Client: My target is a DUF5615 domain-containing protein from Phycisphaerae, possibly just one domain of it: MKVLLDENLPHDLRRLIVGRDCFTVAYMKWNGLTNGKLLATAADAGFDVMLTLDAGIEFQHDVRQLPLSVMIVRARTSDMDDLAPLVPAILQHLAKLEPRSVVKVS

My starting design is this 90-residue minibinder: QAFLAAGSPAARRRRNREELVEALDILFTEYPDEAGSQEVMAIYYFIFEVGGAEIISLSEERLARREGFSEEFVEKLREVLAEARRRLAQ

Backbone model:
């Protein structure tokens, strides 16, 4: 499973995504792409899911037409202190991930 | 208590405790033999750093009561717990 971390997530989160190939938008050099372009580009590169803090994706797109799955992480901030407690739930949902779905973790 | 403002230290601490207990439940149930994973141990460490003495004590109690953990997992998690306690004492 290939996991993409959106720009609004800290790089340090990557190493906590246990047992998956995890890459950041910055590492892929996809900074500045719009959400639609980013999702399409990630799907073409073989990513299964993008993790993001941006809940707006669910309301901006027809979820039936998403090119890959999106996990919306509902943390208070982007600080690792607020994100790391959510990682077990993130991993649990990744294990049950359905193709081209929207998953919310809080 | 009922008038605590959103984001106050007391309200944040109470919310974090419930979230941290849930996180521990998932880890203990679904990742009980991940002793060789530095990533899993790092997740525990962040939970202990955020949760402080209460979360550390709950974790020690649960580790002591739960059968089925490997010796390696018990040893590794005890090291993480001990480090977290040392940092609290500073």
């Amino acid at each position: 499973m290939k996991v993409l971390l959106d720009e609004n997530l800290p790089h340090d989160l990557r190493r906590l995504i246990v047992g998956r190939d995890c890459f950041t938008v910055a590492y892929m050099k996809w900074n500045g792409l719009t959400n639609g372009k980013l999702l399409a580009t990630a799907a073409d590169a073989g990513f299964d899911v993008m993790l993001t803090l941006d809940a707006g994706i669910e309301f901006q797109h027809d979820v039936r037409q998403l090119p890959l799955s999106v996990m919306i992480v509902r943390a208070r901030t982007s600080d690792m202190d607020d994100l790391a407690p959510l990682v077990p739930a993130i991993l649990q949902h990744l294990a049950k991930l359905e193709p081209r779905s929207v998953v919310k973790v809080s | 208590q009922a008038f605590l403002a959103a984001g106050s230290p007391a309200a944040r601490r109470r919310r974090n405790r419930e979230e941290l207990v849930e996180a521990l439940d998932i880890l203990f149930t679904e990742y009980p033999d991940e002793a060789g994973s530095q990533e899993v141990m790092a997740i525990y460490y962040f939970i202990f750093e955020v949760g402080g003495a209460e979360i550390i004590s709950l974790s020690e109690e649960r580790l002591a009561r739960r059968e089925g953990f490997s010796e390696e997992f018990v040893e590794k998690l005890r090291e993480v717990l001990a480090e977290a306690r040392r940092r609290l004492a500073q």

How does it sit?

Consultant: It uses two helices. On the first, L20 lies against target P85, while A23, I26 and L27 gather around target P88. E30 hydrogen-bonds to target Q92, and R12 and R15 sit near the like-charged target R76. Loop residue Y31 rests on target L91. On the second helix, V40 meets target V18, I43 and F46 cover a hydrophobic patch around target L16, and V50 touches target D81. All structures here, and all verdicts on binding, are computed rather than measured.

Client: Binder N16 has no steady contact, and A23 touches target P88. What would you expect from N16R/A23G?

Consultant: Expect stronger binding, probably, so this becomes the incumbent, the design to beat. R16 forms a salt bridge with target D82, and G23 grazes target P85 and P88. The charge pairing plausibly helps, though this round cannot separate the two changes.

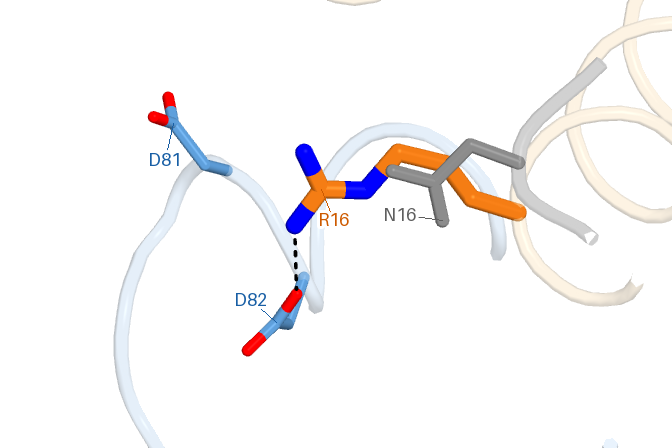
N16R beside target D81 and D82, with the old side chain gray, the new one orange and target residues blue. Only one of the repeated predictions is pictured each time, with dashes for its possible hydrogen bonds; a bond that most other predictions lack is treated as absent in the text.

Client: M41, on the second helix, has no steady contact. M41R would impair recognition of the target. True?

Consultant: True, predicted recognition is badly impaired. No reliable pose emerges, and the contacts do not explain why.

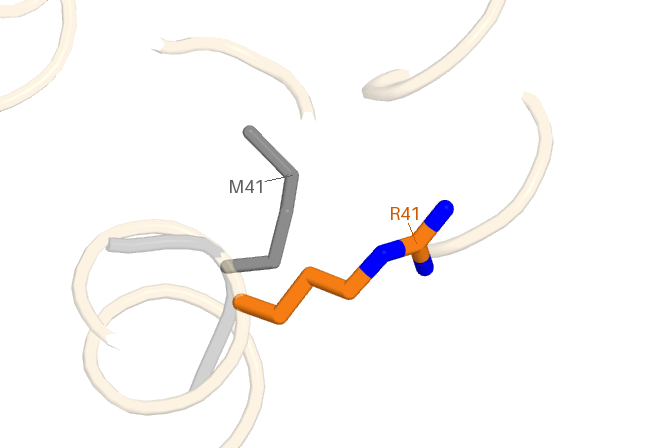
M41R, laid onto the earlier design's pose, with no target residue close enough to draw.

Client: G23 only brushes target P85 and P88. Suppose G23W were present. Would this be a poorer binder?

Consultant: Yes, a far poorer one by prediction, with no dependable placement. The first helix probably passes too close to those prolines to fit an indole ring.

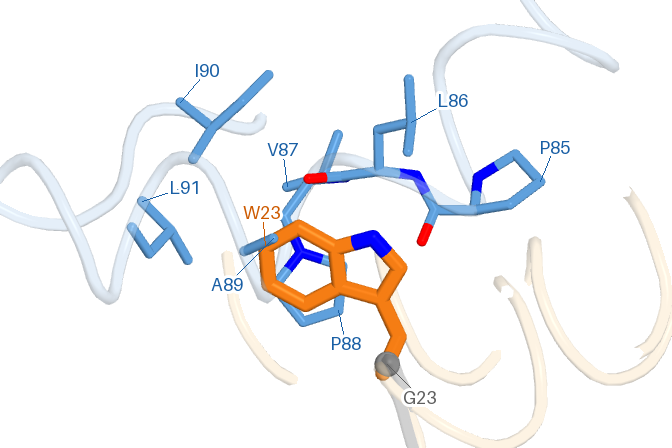
G23W, laid onto the earlier pose, with target P85 through L91.

Client: G23 skims the same prolines, E30 bonds to target Q92, and V40 meets target V18. Were the binder to carry G23P/E30N/V40L, how would it fare?

Consultant: Likely far worse than the incumbent. P23 presses against both prolines, but N30 hardly reaches target Q92, L40 has no steady partner, and binder R16 loses its salt bridge. Proline may distort the helix and asparagine may be too short, but the blame cannot be apportioned.

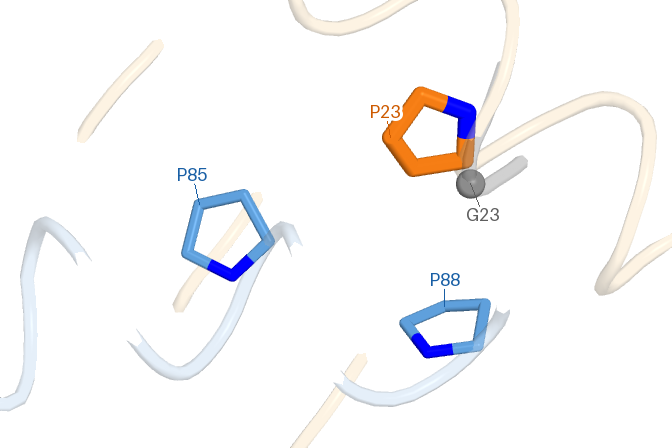
G23P with target P85 and P88.

Client: V50 touches target D81. What does V50I do to the strength of the complex?

Consultant: It is predicted to strengthen it, and the change is kept. I50 holds target D81 and also reaches target P85, so the extra methyl group probably fills a little spare room.

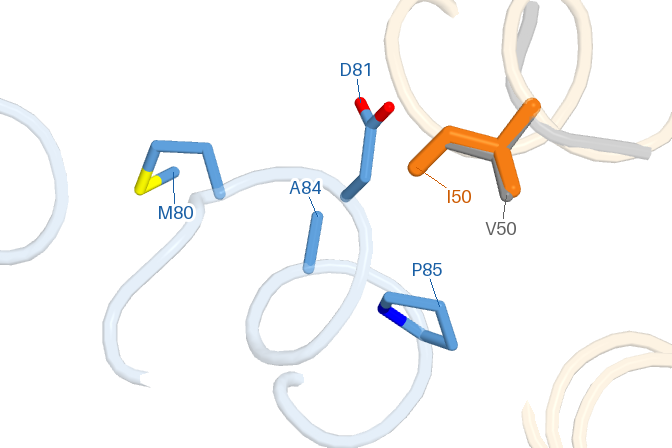
V50I with target M80, D81, A84 and P85.

Client: E19 now lies against target L86, M41 has no steady partner, and A42 grazes target L16. What would you expect from E19K/M41R/A42I?

Consultant: Expect stronger binding, probably; all three join the incumbent. K19 touches target L86 and S106, I42 brushes target R15 and L16, and R41 has no steady contact. Binder Y31 gains hydrogen bonds to the backbone of target L91 and Q92, and I43 takes over target V18 from V40. Better overall seating may be the reason, with no single change to credit. M41R, so damaging alone, is tolerated in this company.

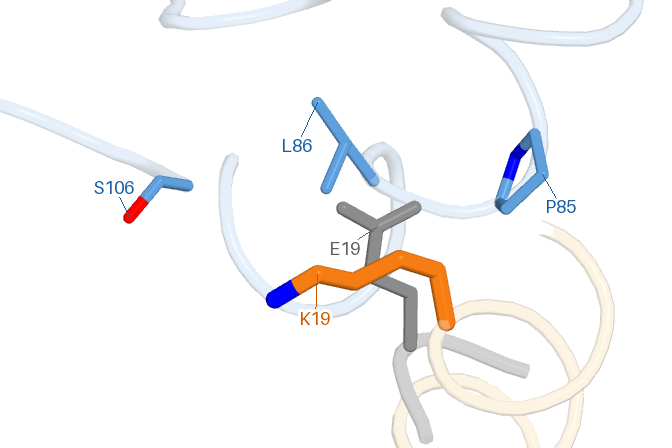
E19K with target P85, L86 and S106.

Client: I50 rests on target D81. Going back with I50V would impair recognition. True?

Consultant: True, and severely, in the prediction. V50 has no steady contact and the pose shifts: binder Q38 and Y45 move onto the target, while I43 loses target L16, V18 and V87. The larger side chain seems to keep the second helix in position.

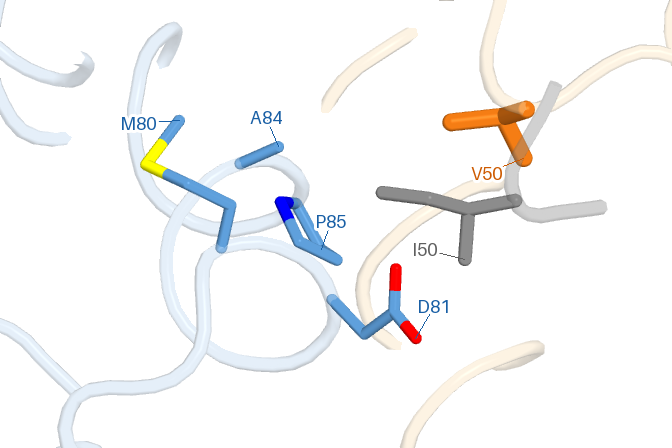
I50V with target M80, D81, A84 and P85.

Client: I43 covers target L16, V18, V87 and P88, and F46 covers target L16, M80 and A84. Suppose I43L/F46Y were present. A poorer binder?

Consultant: No, it is predicted to be about as good, and the incumbent stays. Y46 keeps the same partners, and L43 gives up only target V18, which binder V40 picks up. Similar size and shape probably preserve the packing.

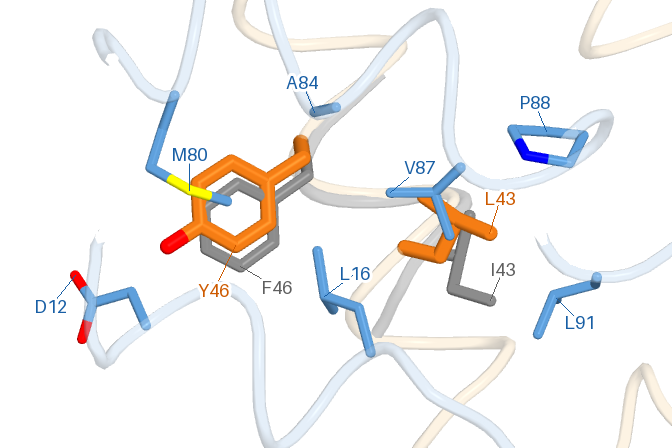
I43L/F46Y with target residues including L16, M80, A84, V87 and P88.

Client: L20 touches target P85, Y31 bonds to the backbone of target L91 and Q92, and F46 sits on its hydrophobic patch. How would a binder carrying L20I/Y31I/F46Y fare?

Consultant: Likely much worse than the incumbent. I20 keeps its proline, but I31 loses contact, and the pose shifts so that Y46 hydrogen-bonds to the backbone of target A84 and P85. Binder I43 sheds most of its partners. F46Y is tolerated alongside I43L, so I suspect Y31I, which removes a hydrogen-bonding hydroxyl, though it is not isolated.

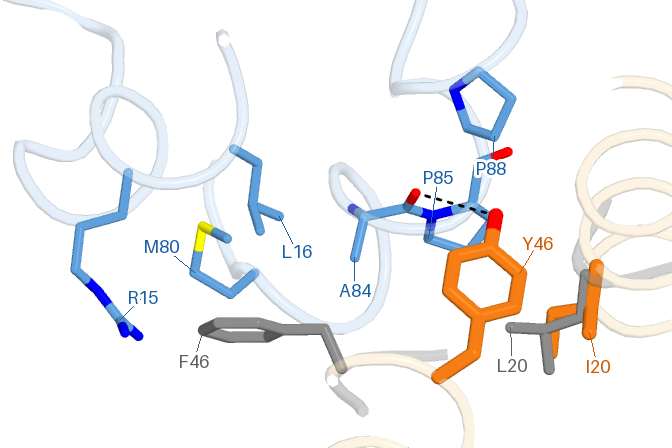
L20I/F46Y with target R15, L16, M80, A84, P85 and P88.

Client: K19 touches target L86 and S106, F46 target L16, M80 and A84, and I50 target D81. What does K19I/F46E/I50V do to the complex?

Consultant: It greatly weakens the modelled complex, leaving no trustworthy pose. A carboxylate on a hydrophobic patch should be costly, but I50V is already harmful by itself.

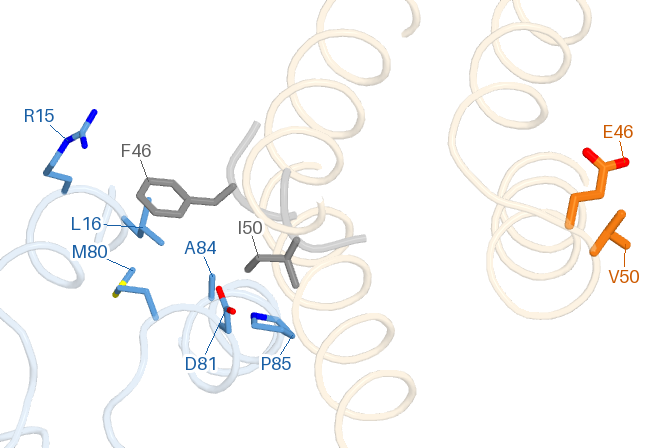
F46E/I50V, laid onto the earlier pose, with target residues including L16, M80, D81 and A84.

Client: E30 and Y31 hydrogen-bond to the target around its L91 and Q92, and I50 meets its D81. What would you expect from E30Y/Y31P/I50V?

Consultant: Expect much weaker binding, likely. The binder finds no clear placement. Proline cannot replace tyrosine's hydrogen bonds, which may add to the damage from I50V.

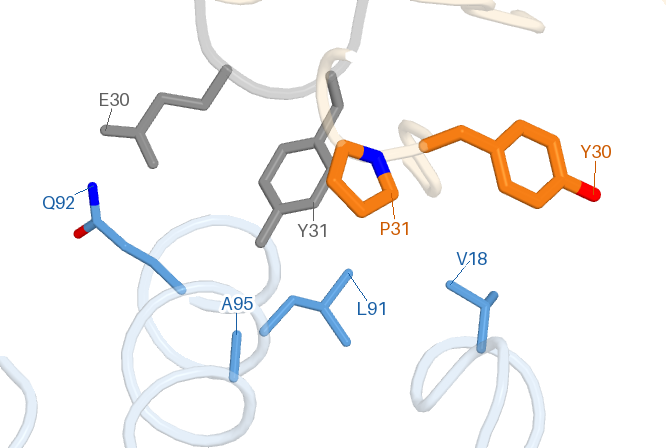
E30Y/Y31P, laid onto the earlier pose, with target V18, L91, Q92 and A95.

Client: L27 leans on target P88, and F46 on target L16, M80 and A84. L27V/F46V would impair recognition. True?

Consultant: True, predicted recognition falls sharply, and the pose is unresolved. Valine is shorter than either residue and less suited to helices, so both changes could loosen the packing.

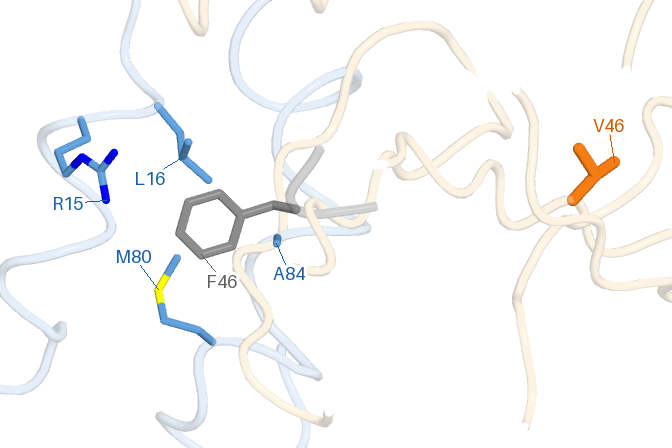
F46V, laid onto the earlier pose, with target R15, L16, M80 and A84.

Client: A6, in a binder loop, has no steady contact. Suppose A6N were present. Would the binder be poorer?

Consultant: No, it is expected to be about as good, and the change is not kept. N6 has no steady partner either, which is probably why it matters little.

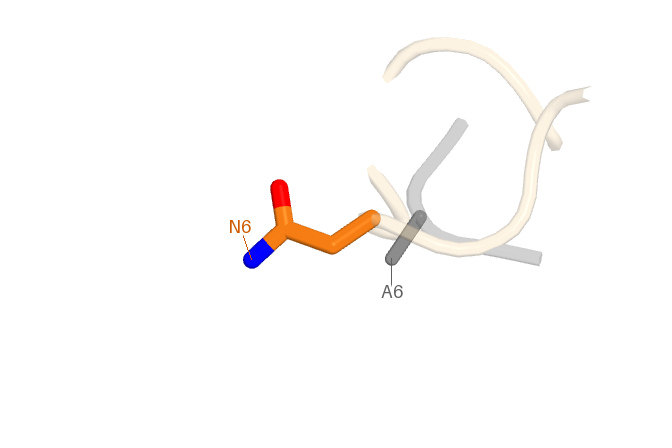
A6N, with no target residue close enough to draw.

Client: R16 now forms salt bridges with target D81 and D82, L27 meets target P88, and I42 brushes target R15 and L16. Were the binder to carry R16A/L27E/I42L, how would it fare?

Consultant: Likely far worse than the incumbent, with no credible pose. Alanine cannot pair with the aspartates, and glutamate puts charge into a nonpolar contact; either could be responsible.

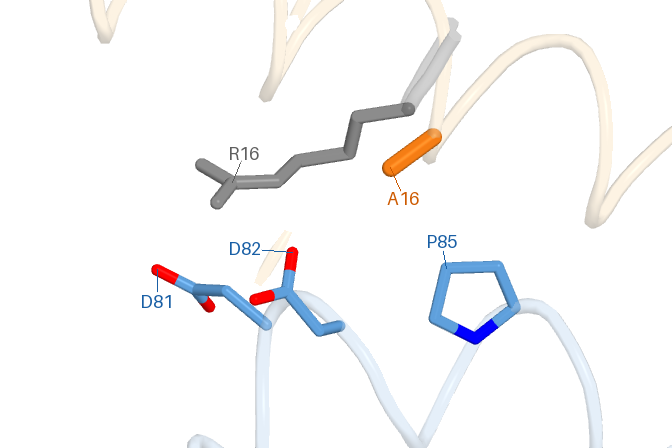
R16A with target D81, D82 and P85.

Client: E39 touches target V18, and I43 spans target L16, V18, V87 and P88. What does E39D/I43A do to the complex's strength?

Consultant: It is predicted to weaken it greatly, and no firm pose remains. Alanine probably leaves a hollow in the hydrophobic contact, though shortening E39 may contribute.

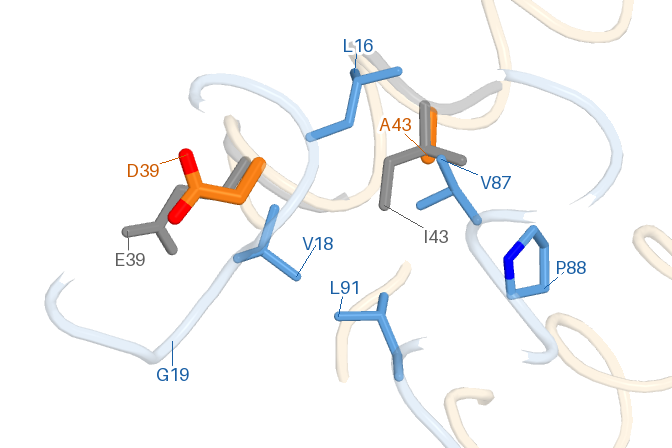
E39D/I43A with target residues including L16, V18, V87 and P88.

Client: V40 now only grazes target V18. What would you expect from V40L?

Consultant: Expect weaker binding, likely. L40 finds no steady partner and the pose shifts, bringing binder Q38 and Y45 onto the target and pulling K19 off it. Leucine's different shape may fit poorly at this edge.

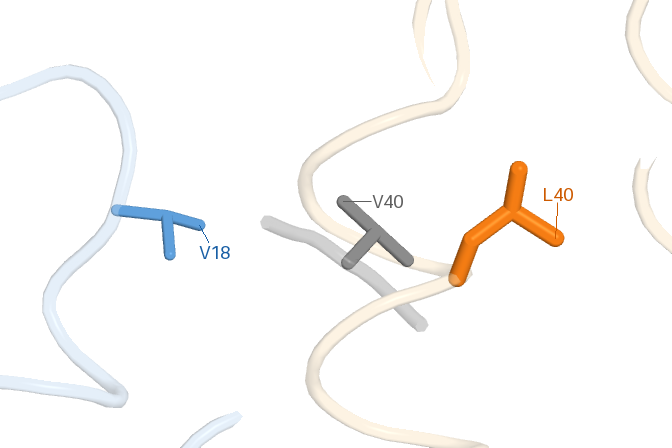
V40L with target V18.

Client: Which design comes out best?

Consultant: The incumbent carrying N16R/E19K/A23G/M41R/A42I/V50I, predicted to be far better than the start, with a confidently modelled interface: QAFLAAGSPAARRRRRREKLVEGLDILFTEYPDEAGSQEVRIIYYFIFEIGGAEIISLSEERLARREGFSEEFVEKLREVLAEARRRLAQ

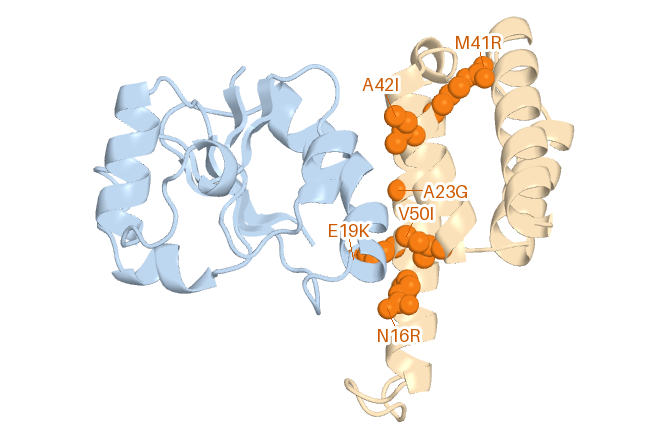
The whole final complex, target pale blue and binder pale orange, with side chains that differ from the start as orange spheres.

Client: What does this target want from a binder?

Consultant: The predictions favor a hydrophobic core with polar contacts around it. The patch formed by target L16, M80, A84 and V87 suits a large aliphatic residue at binder position 43 and an aromatic ring at 46, with isoleucine preferred over valine at 50. Binder L20, I26 and L27 cover the target's prolines, with a small residue at 23 leaving them room. At the edges, the favored design has arginine at 16 facing target D81 and D82, glutamate at 30 for target Q92, and tyrosine at 31 for the nearby target backbone.

Single changes argue against tryptophan at 23, leucine at 40, valine at 50, and M41R on its own. Grouped changes suggest, less certainly, avoiding acidic or shortened side chains in the core, and proline at 23 or 31.